# Nanobody substitutions against a DUF6378 domain-containing protein

The site on this bacterial DUF6378 domain-containing protein posed a mixed chemical problem. Its helices displayed aliphatic and aromatic side chains among charged and polar groups, so a binder had to cover nonpolar surface while compensating any polar atoms it cut off from water. All structures and binding effects described here were computed, not measured.

Target sequence: MTNKRAECLDKAKECVCQSRESDHGSPEDSFKTIASLWTGYLDKTVTPTDVCMMMALLKVARVKTGHGKDDSFIDLAGYAACGMEVNRRADRLEQIQEIAEVSYE

Starting nanobody (VHH): ELQLVESGGGLVQAGGSLTVSCAASGDLSGILSWGWSRQAPGKERELVAEIILGRRIKYADTVKGRFTISRDNAKNTLYLQMNSLKPEDTAMYYCAARQFHKFWASHHWGQGTQVTVSG

Modelled complex:
């Protein structure tokens, strides 16, 4: 009936699409917030796509070390989905503006 | 579930000093930033000071050199030491934290503590 591949994708979808339960806004808004904080921390531009990719790498590392197996794969799929969404906006306006402002220092 | 409670506000003369505190309780995991914002009557809320990822400190230009943010991890308490206070510092001071859990960031605020600078 349901295989492990389908289960993973279904659970990841549930995690990233439950907007009514979160009441905190969309994941896209959250990754913009994190990117802003990490940029301020590092003094280097971090995009929302970068956040999603770095969180995905964390989950890869968790799998490598044997910790949090099923949840790590589900979260990895979730970050890939969020990354796809935020990347389309970062390709044009935000990335150009942020790079221009930082580059003039 | 993260809860923030401010205390320490009050009336102080211009040139004076005051420390406000923010006690955190509940779910303390995943905190990305923890800091202070203020709102004067008729003005928009503005960031005053913020500790990012427990290490990087940022201040608004208007308070640099006069205000110091710090935290006591054993007490889960954030402080704002305000020196050389001016009437322009009069505002409701809010403790705020940004928290991240998997795919969502949330922004938590305390109820605020009033600081009034006369003179």
């Amino acid at each position: 009936m349901t295989n492990k591949r389908a289960e993973c994708l279904d659970k990841a979808k549930e995690c990233v699409c439950q907007s009514r339960e979160s009441d905190h806004g969309s994941p896209e808004d959250s990754f913009k917030t994190i990117a802003s904080l990490w940029t301020g921390y590092l003094d280097k531009t971090v995009t929302p796509t970068d956040v999603c990719m770095m969180m995905a790498l964390l989950k890869v590392a968790r799998v490598k070390t044997g910790h949090g197996k099923d949840d790590s794969f589900i979260d990895l799929a979730g970050y890939a989905a969020c990354g796809m969404e935020v990347n389309r906006r970062a390709d044009r306006l935000e990335q150009i503006q942020e790079i221009a402002e930082v580059s003039y220092e | 579930e993260l809860q923030l409670v401010e205390s320490g506000g009050g009336l102080v003369q211009a040139g004076g000093s005051l420390t406000v505190s923010c006690a955190a309780s509940g779910d303390l995991s995943g905190i990305l930033s923890w800091g202070w914002s203020r709102q004067a009557p008729g003005k928009e809320r503005e960031l005053v000071a913020e500790i990012i990822l427990g290490r990087r400190i940022k201040y608004a230009d208007t308070v640099k050199g006069r205000f110091t943010i710090s935290r006591d991890n054993a007490k889960n308490t954030l402080y704002l030491q305000m020196n050389s206070l001016k009437p322009e510092d009069t505002a409701m001071y809010y403790c705020a934290a940004r928290q991240f859990h998997k795919f969502w960031a949330s922004h938590h605020w305390g109820q605020g503590t009033q600081v009034t600078v006369s003179g």

Numbering runs sequentially along each chain, without an antibody scheme, and residues belong to the binder unless assigned to the target. Each mutant was compared with its parent, the best design at that point.

## 1. R55M/R56I

Against the target, R55M/R56I was predicted to perform worse than the parent. These CDR2 arginines had rested against target Y41, with R56 also salt-bridging target D43 and hydrogen-bonding to the backbone of target G40 and Y41. Nonpolar side chains could not supply those polar bonds, a plausible cost, although the mutant had no reliable pose.

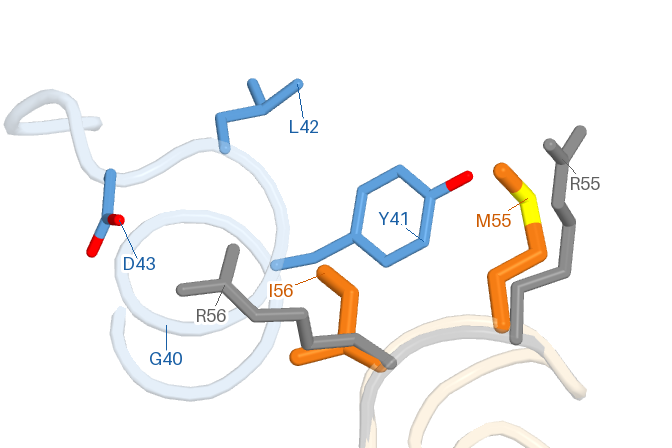
R55M/R56I laid onto the parent's pose near target G40, Y41, L42 and D43, with old side chains gray, new ones orange and target residues blue. Only one of the repeated predictions is pictured each time, with dashes for its possible hydrogen bonds; the description keeps to bonds found in a majority of the models.

## 2. F103I

With F103I, the binder appeared to bind less tightly in the model. The CDR3 phenyl ring had nestled among target C15, V16, G78 and Y79. Isoleucine could not be placed with confidence, but since it is also hydrophobic, the loss suggested that the ring's size or flatness mattered.

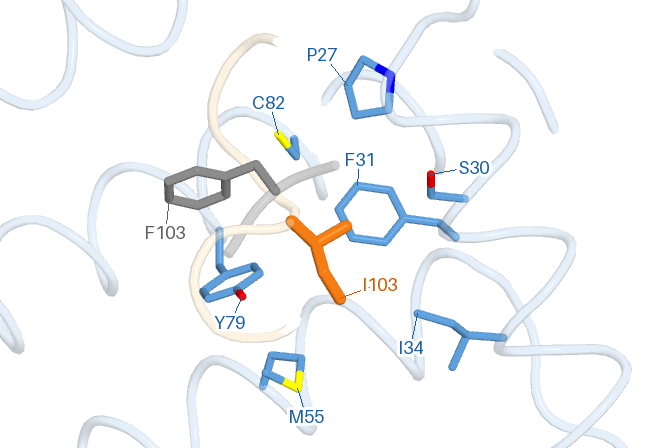
F103I among target P27, S30, F31, I34, M55, Y79 and C82.

## 3. F103E

F103E seemed to leave predicted affinity lower. No dependable pose emerged. A carboxylate would probably be costly to strip of water in the largely nonpolar recess around target V16 and Y79.

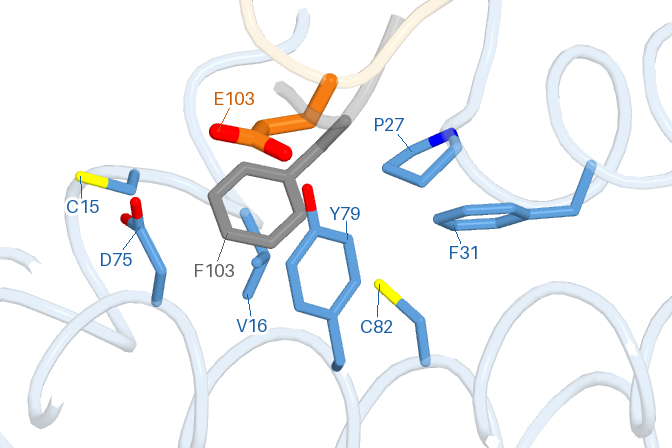
F103E laid onto the parent's pose near target C15, V16, D75 and Y79.

## 4. K102W/F103M

K102W/F103M was computed to associate less readily than the parent. K102 had formed a salt bridge with target D75, which tryptophan could not reproduce, while methionine replaced the neighbouring ring with a flexible chain. The binding geometry was uncertain, and either substitution could have been responsible.

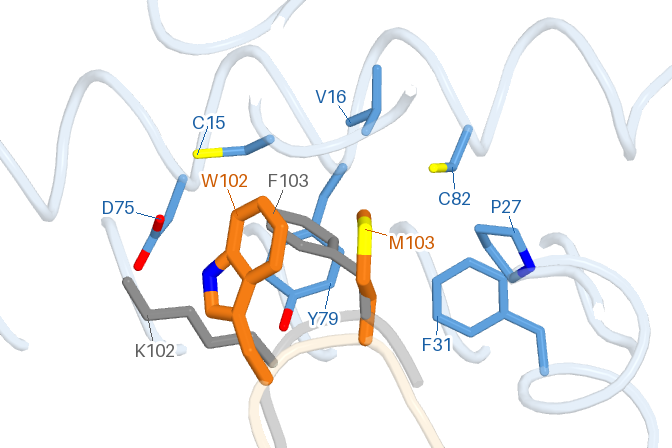
K102W/F103M beside target C15, V16, F31, D75 and Y79.

## 5. L53Q/A105G

The prediction for L53Q/A105G was poorer binding. L53 had leaned on target Y41, and A105 had touched target S30 and hydrogen-bonded to it through the backbone. Glutamine added polarity, while glycine removed a methyl group and may have loosened CDR3. Their effects were not separated, and no trustworthy pose was available.

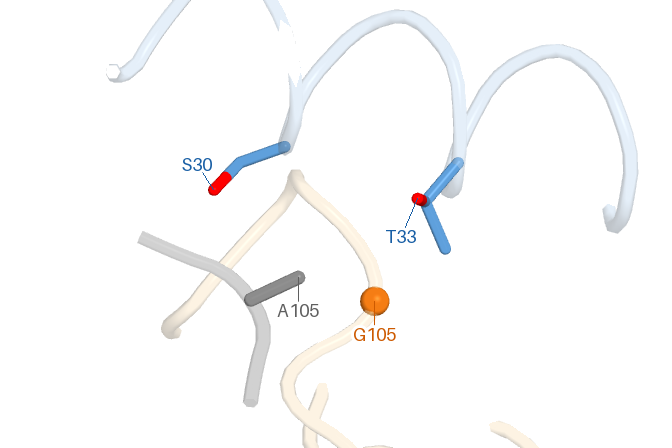
A105G, from the double mutant laid onto the parent's pose, beside target S30 and T33.

## 6. R55G/K58H

R55G/K58H performed worse than the parent in the calculation. R55 had lain against target Y41, whereas K58 had only grazed target G40. Losing the arginine's packing or making CDR2 more flexible might have hurt, but the pose was unresolved and a cost from histidine could not be excluded.

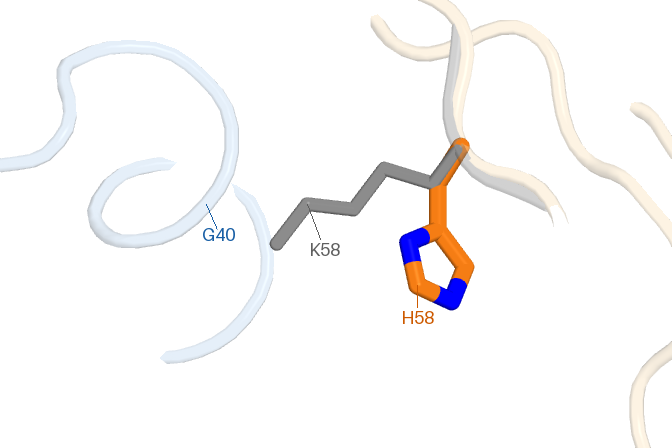
K58H, from the double mutant laid onto the parent's pose, near target G40.

## 7. L53R

With L53R, the binder was expected to hold the target less tightly. Leucine had offered a compact nonpolar surface to target Y41. A long, charged side chain presumably suited that spot less well, though its placement remained uncertain.

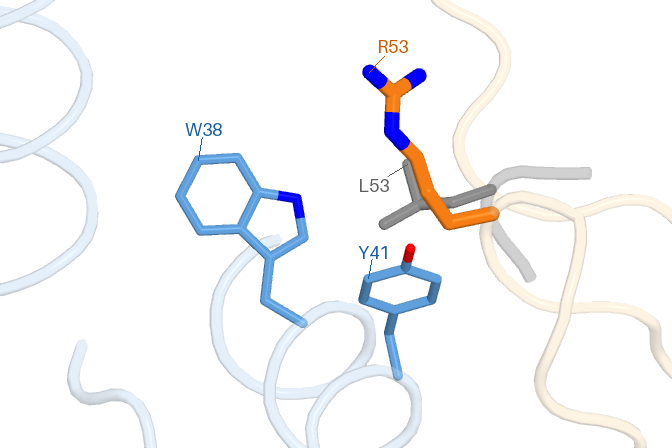
L53R beside target W38 and Y41.

## 8. W104Y/A105V

W104Y/A105V appeared to raise predicted affinity, and this mutant replaced the starting design as the parent. W104 had contacted target V16, S26 and P27, whereas Y104 settled against target H24. V105 kept the backbone hydrogen bond and packing at target S30 and also reached target I34. Elsewhere, F100 moved from target F31 to M55, and R56 lost its hydrogen bond to target G40. Valine's extra methyl groups plausibly filled nonpolar space, but neither substitution could be credited alone.

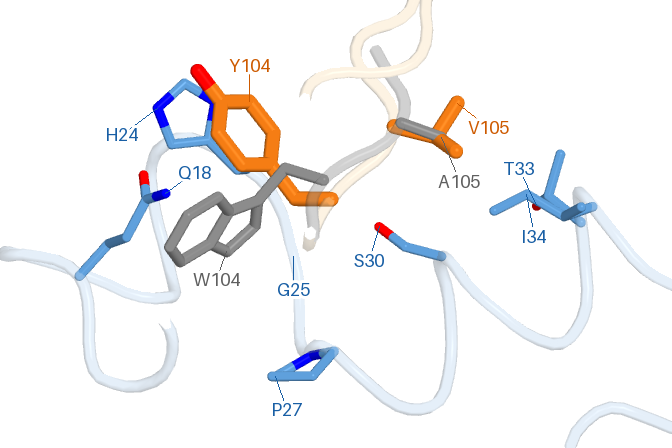
W104Y/A105V near target H24, P27, S30, T33 and I34.

## 9. R55Y/R56K

R55Y/R56K was modelled as associating less readily than the new parent. Y55 pressed against target Y41, which R55 had by now only brushed, but K56 held no stable contact, giving up arginine's interactions with target Y41 and D43. S33 and I52 also lost their packing. New contacts from L53 to target L37 and from K58 to target E105, the latter a salt bridge, apparently did not compensate for the rearrangement.

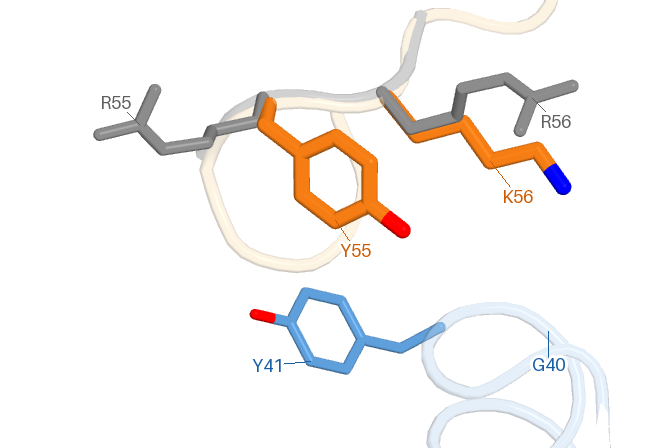
R55Y/R56K near target G40 and Y41, with the parent laid onto the mutant's pose.

## 10. R56K

For R56K alone, the prediction was improved binding, and the substitution was carried forward. Lysine retained the salt bridge to target D43 and the packing against target Y41, while its hydrogen bond moved from the backbone of target Y41 to that of G40. Such similar contacts did not clearly explain the gain. The result did implicate R55Y, at least alongside lysine, in the previous loss.

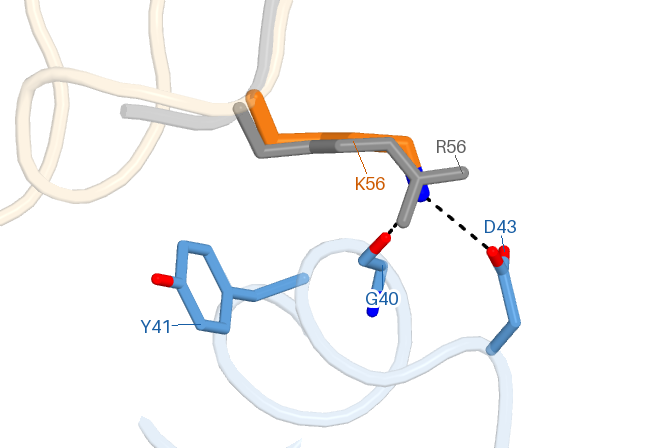
R56K beside target G40, Y41 and D43.

## 11. Y104H

Against the target, Y104H was predicted to fare worse than the parent. Histidine still met target H24 and added target P27; elsewhere R55 engaged target Y41 and I52 left target G40. The contacts gave no clear reason, although a smaller, more polar ring may have covered this surface less effectively.

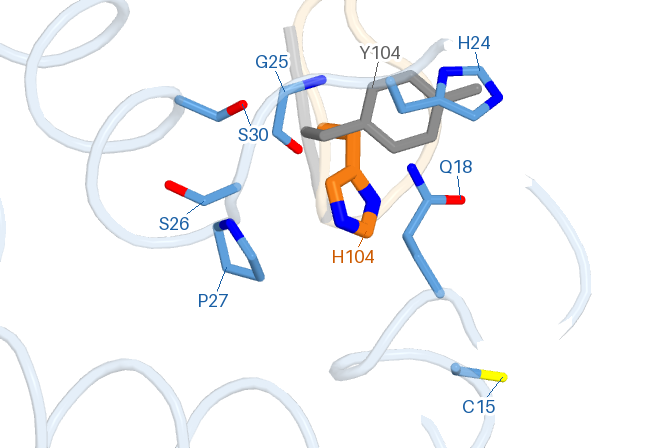
Y104H near target Q18, H24, S26 and P27.

## 12. L32Y

With L32Y, predicted binding was far weaker. This CDR1 leucine had sat against target L37, an aliphatic pairing. The bulkier phenol may have crowded the target helix, but there was no reliable pose to confirm it.

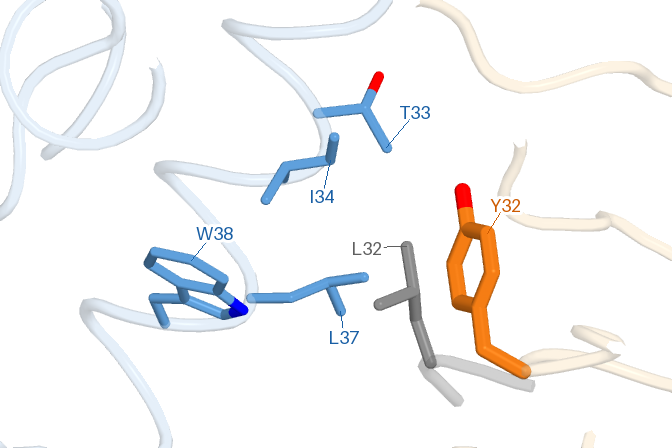
L32Y beside target T33, I34, L37 and W38.

## 13. F100W/F103V

F100W/F103V seemed to lower computed affinity. W100 kept target I34 and M55 and extended to target W38 and V51. V103 retained target V16 but exchanged target C15, D75, G78 and Y79 for P27, F31 and C82. The loss fitted the earlier replacements of F103, although the tryptophan's own effect remained unknown.

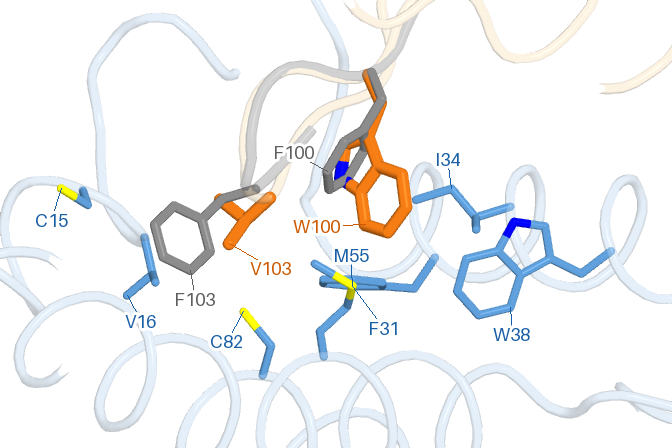
F100W/F103V among target V16, F31, I34, W38, M55 and C82.

## 14. S106G

S106G was predicted to associate far less readily than the parent. Serine and glycine alike only skimmed target H24, so direct contact did not explain the drop. Farther away, S33 lost target L37 and I52 lost target G40 and Y41, while R55, K56 and F100 gained packing. Serine may have supported a CDR3 shape that seated the other loops.

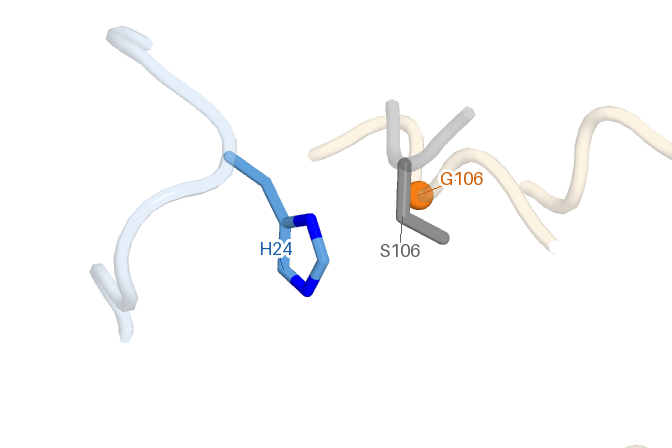
S106G near target H24.

## 15. K102F

The computed result for K102F was poorer binding. The backbone hydrogen bond to target Y79 survived, but the salt bridge and packing with target D75 disappeared. Although Y104 gained contact with target R20, this isolated substitution suggested that positive charge at position 102 was worth more than an aromatic ring.

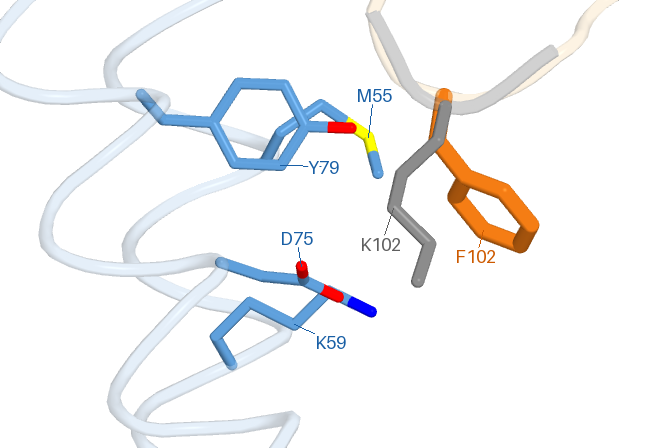
K102F beside target M55, K59, D75 and Y79.

## 16. R98I

R98I performed better than the parent in the prediction and became the next parent. Isoleucine kept the contact with target L37 and added target T33. V105 also reached that threonine, and Y104 met target R20. A compact hydrocarbon probably matched this uncharged stretch of helix better than arginine, whose charge is costly to bury.

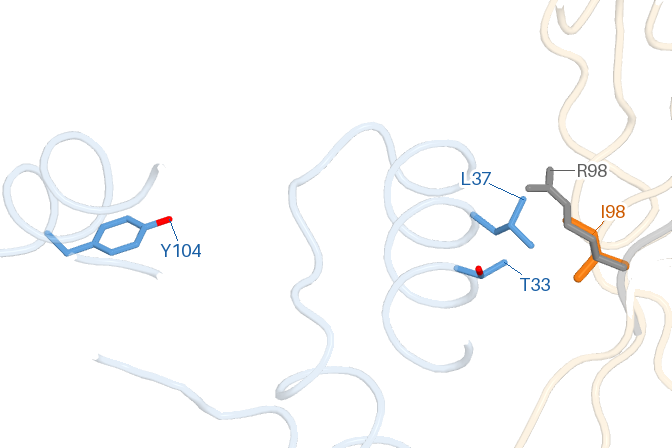
R98I near the target's T33, L37 and Y104.

## 17. I52L/V105Q

With I52L/V105Q, the modelled binder held the target far less tightly. I52 had spanned target L37, G40 and Y41, while leucine scarcely reached L37. Q105 preserved the interactions with target S30 but lost target T33 and I34. The salt bridge from K56 to target D43 also broke, and S33 and I98 lost packing as R55 and F100 gained some. Altered branching at 52, added length and polarity at 105, or both could have unseated the binder.

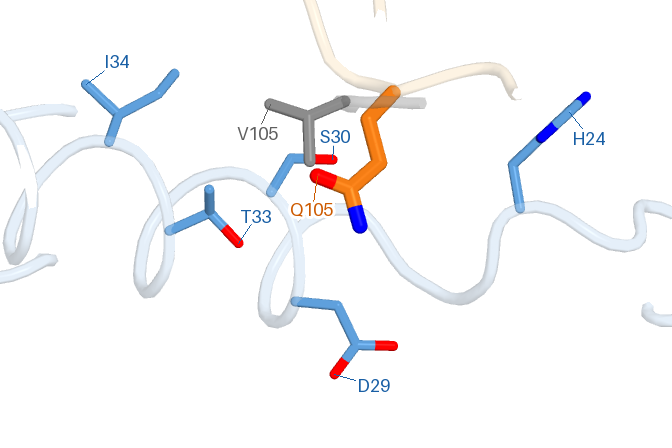
V105Q, from the double mutant, near target H24, D29, S30, T33 and I34.

## 18. K102R/Y104W

K102R/Y104W seemed to leave predicted affinity about where it was, so the parent was retained. Arginine reproduced lysine's salt bridge to target D75 and backbone hydrogen bond to target Y79. Tryptophan stayed against target H24 and traded target R20 for E21. Conserving the charge and a large aromatic ring apparently sufficed, though opposing effects could have cancelled.

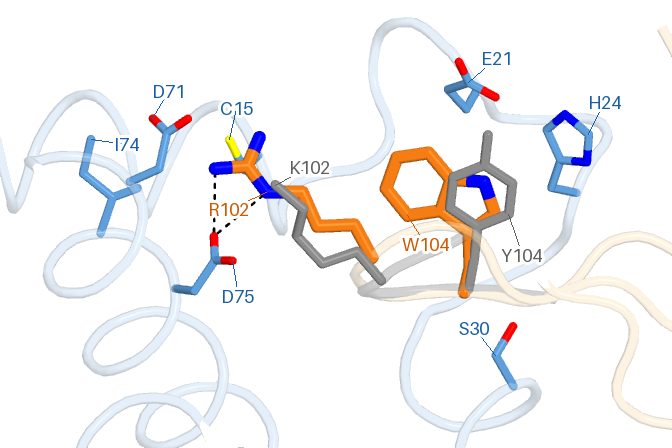
K102R/Y104W near target E21, H24, D71 and D75.

## The resulting design and what the target favored

The best design carried R56K/R98I/W104Y/A105V. It was predicted to bind far better than the start, with a confidently modelled interface.

Final sequence: ELQLVESGGGLVQAGGSLTVSCAASGDLSGILSWGWSRQAPGKERELVAEIILGRKIKYADTVKGRFTISRDNAKNTLYLQMNSLKPEDTAMYYCAAIQFHKFYVSHHWGQGTQVTVSG

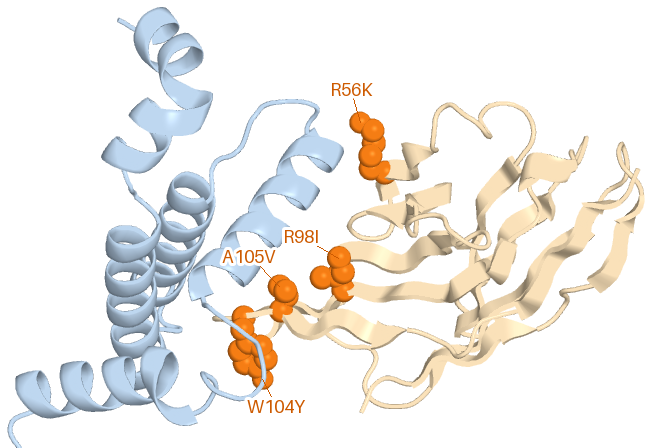
The whole final complex, with the target pale blue, the binder pale orange and the R56K/R98I/W104Y/A105V side chains as orange spheres.

Along the target helix from S30 to Y41, the predictions favored closely fitting hydrophobic side chains. L32, I52 and I98 gathered around target L37, L53 met target Y41, V105 covered target T33 and I34, and F100 bridged target I34 and M55. Phenylalanine was preferred at 103, among target C15, V16, G78 and Y79, since every mutant that replaced it fared worse. Position 104, against target H24, suited tyrosine better than histidine, and tryptophan was tolerated alongside R102.

The predictions also favored positive charge opposite the target's aspartates: lysine or arginine at 102 for target D75, and lysine over arginine at 56 for target D43. In the final model K58 also paired with that aspartate, and K56 and K58 hydrogen-bonded to the backbone of target Y41 and G40, respectively.

The clearest substitutions to avoid were tyrosine at 32 and glycine at 106, each causing a large predicted loss, as did the pair I52L/V105Q. The predictions also disfavored arginine at 53, tyrosine at 55 beside K56, and loss of the charge at 102.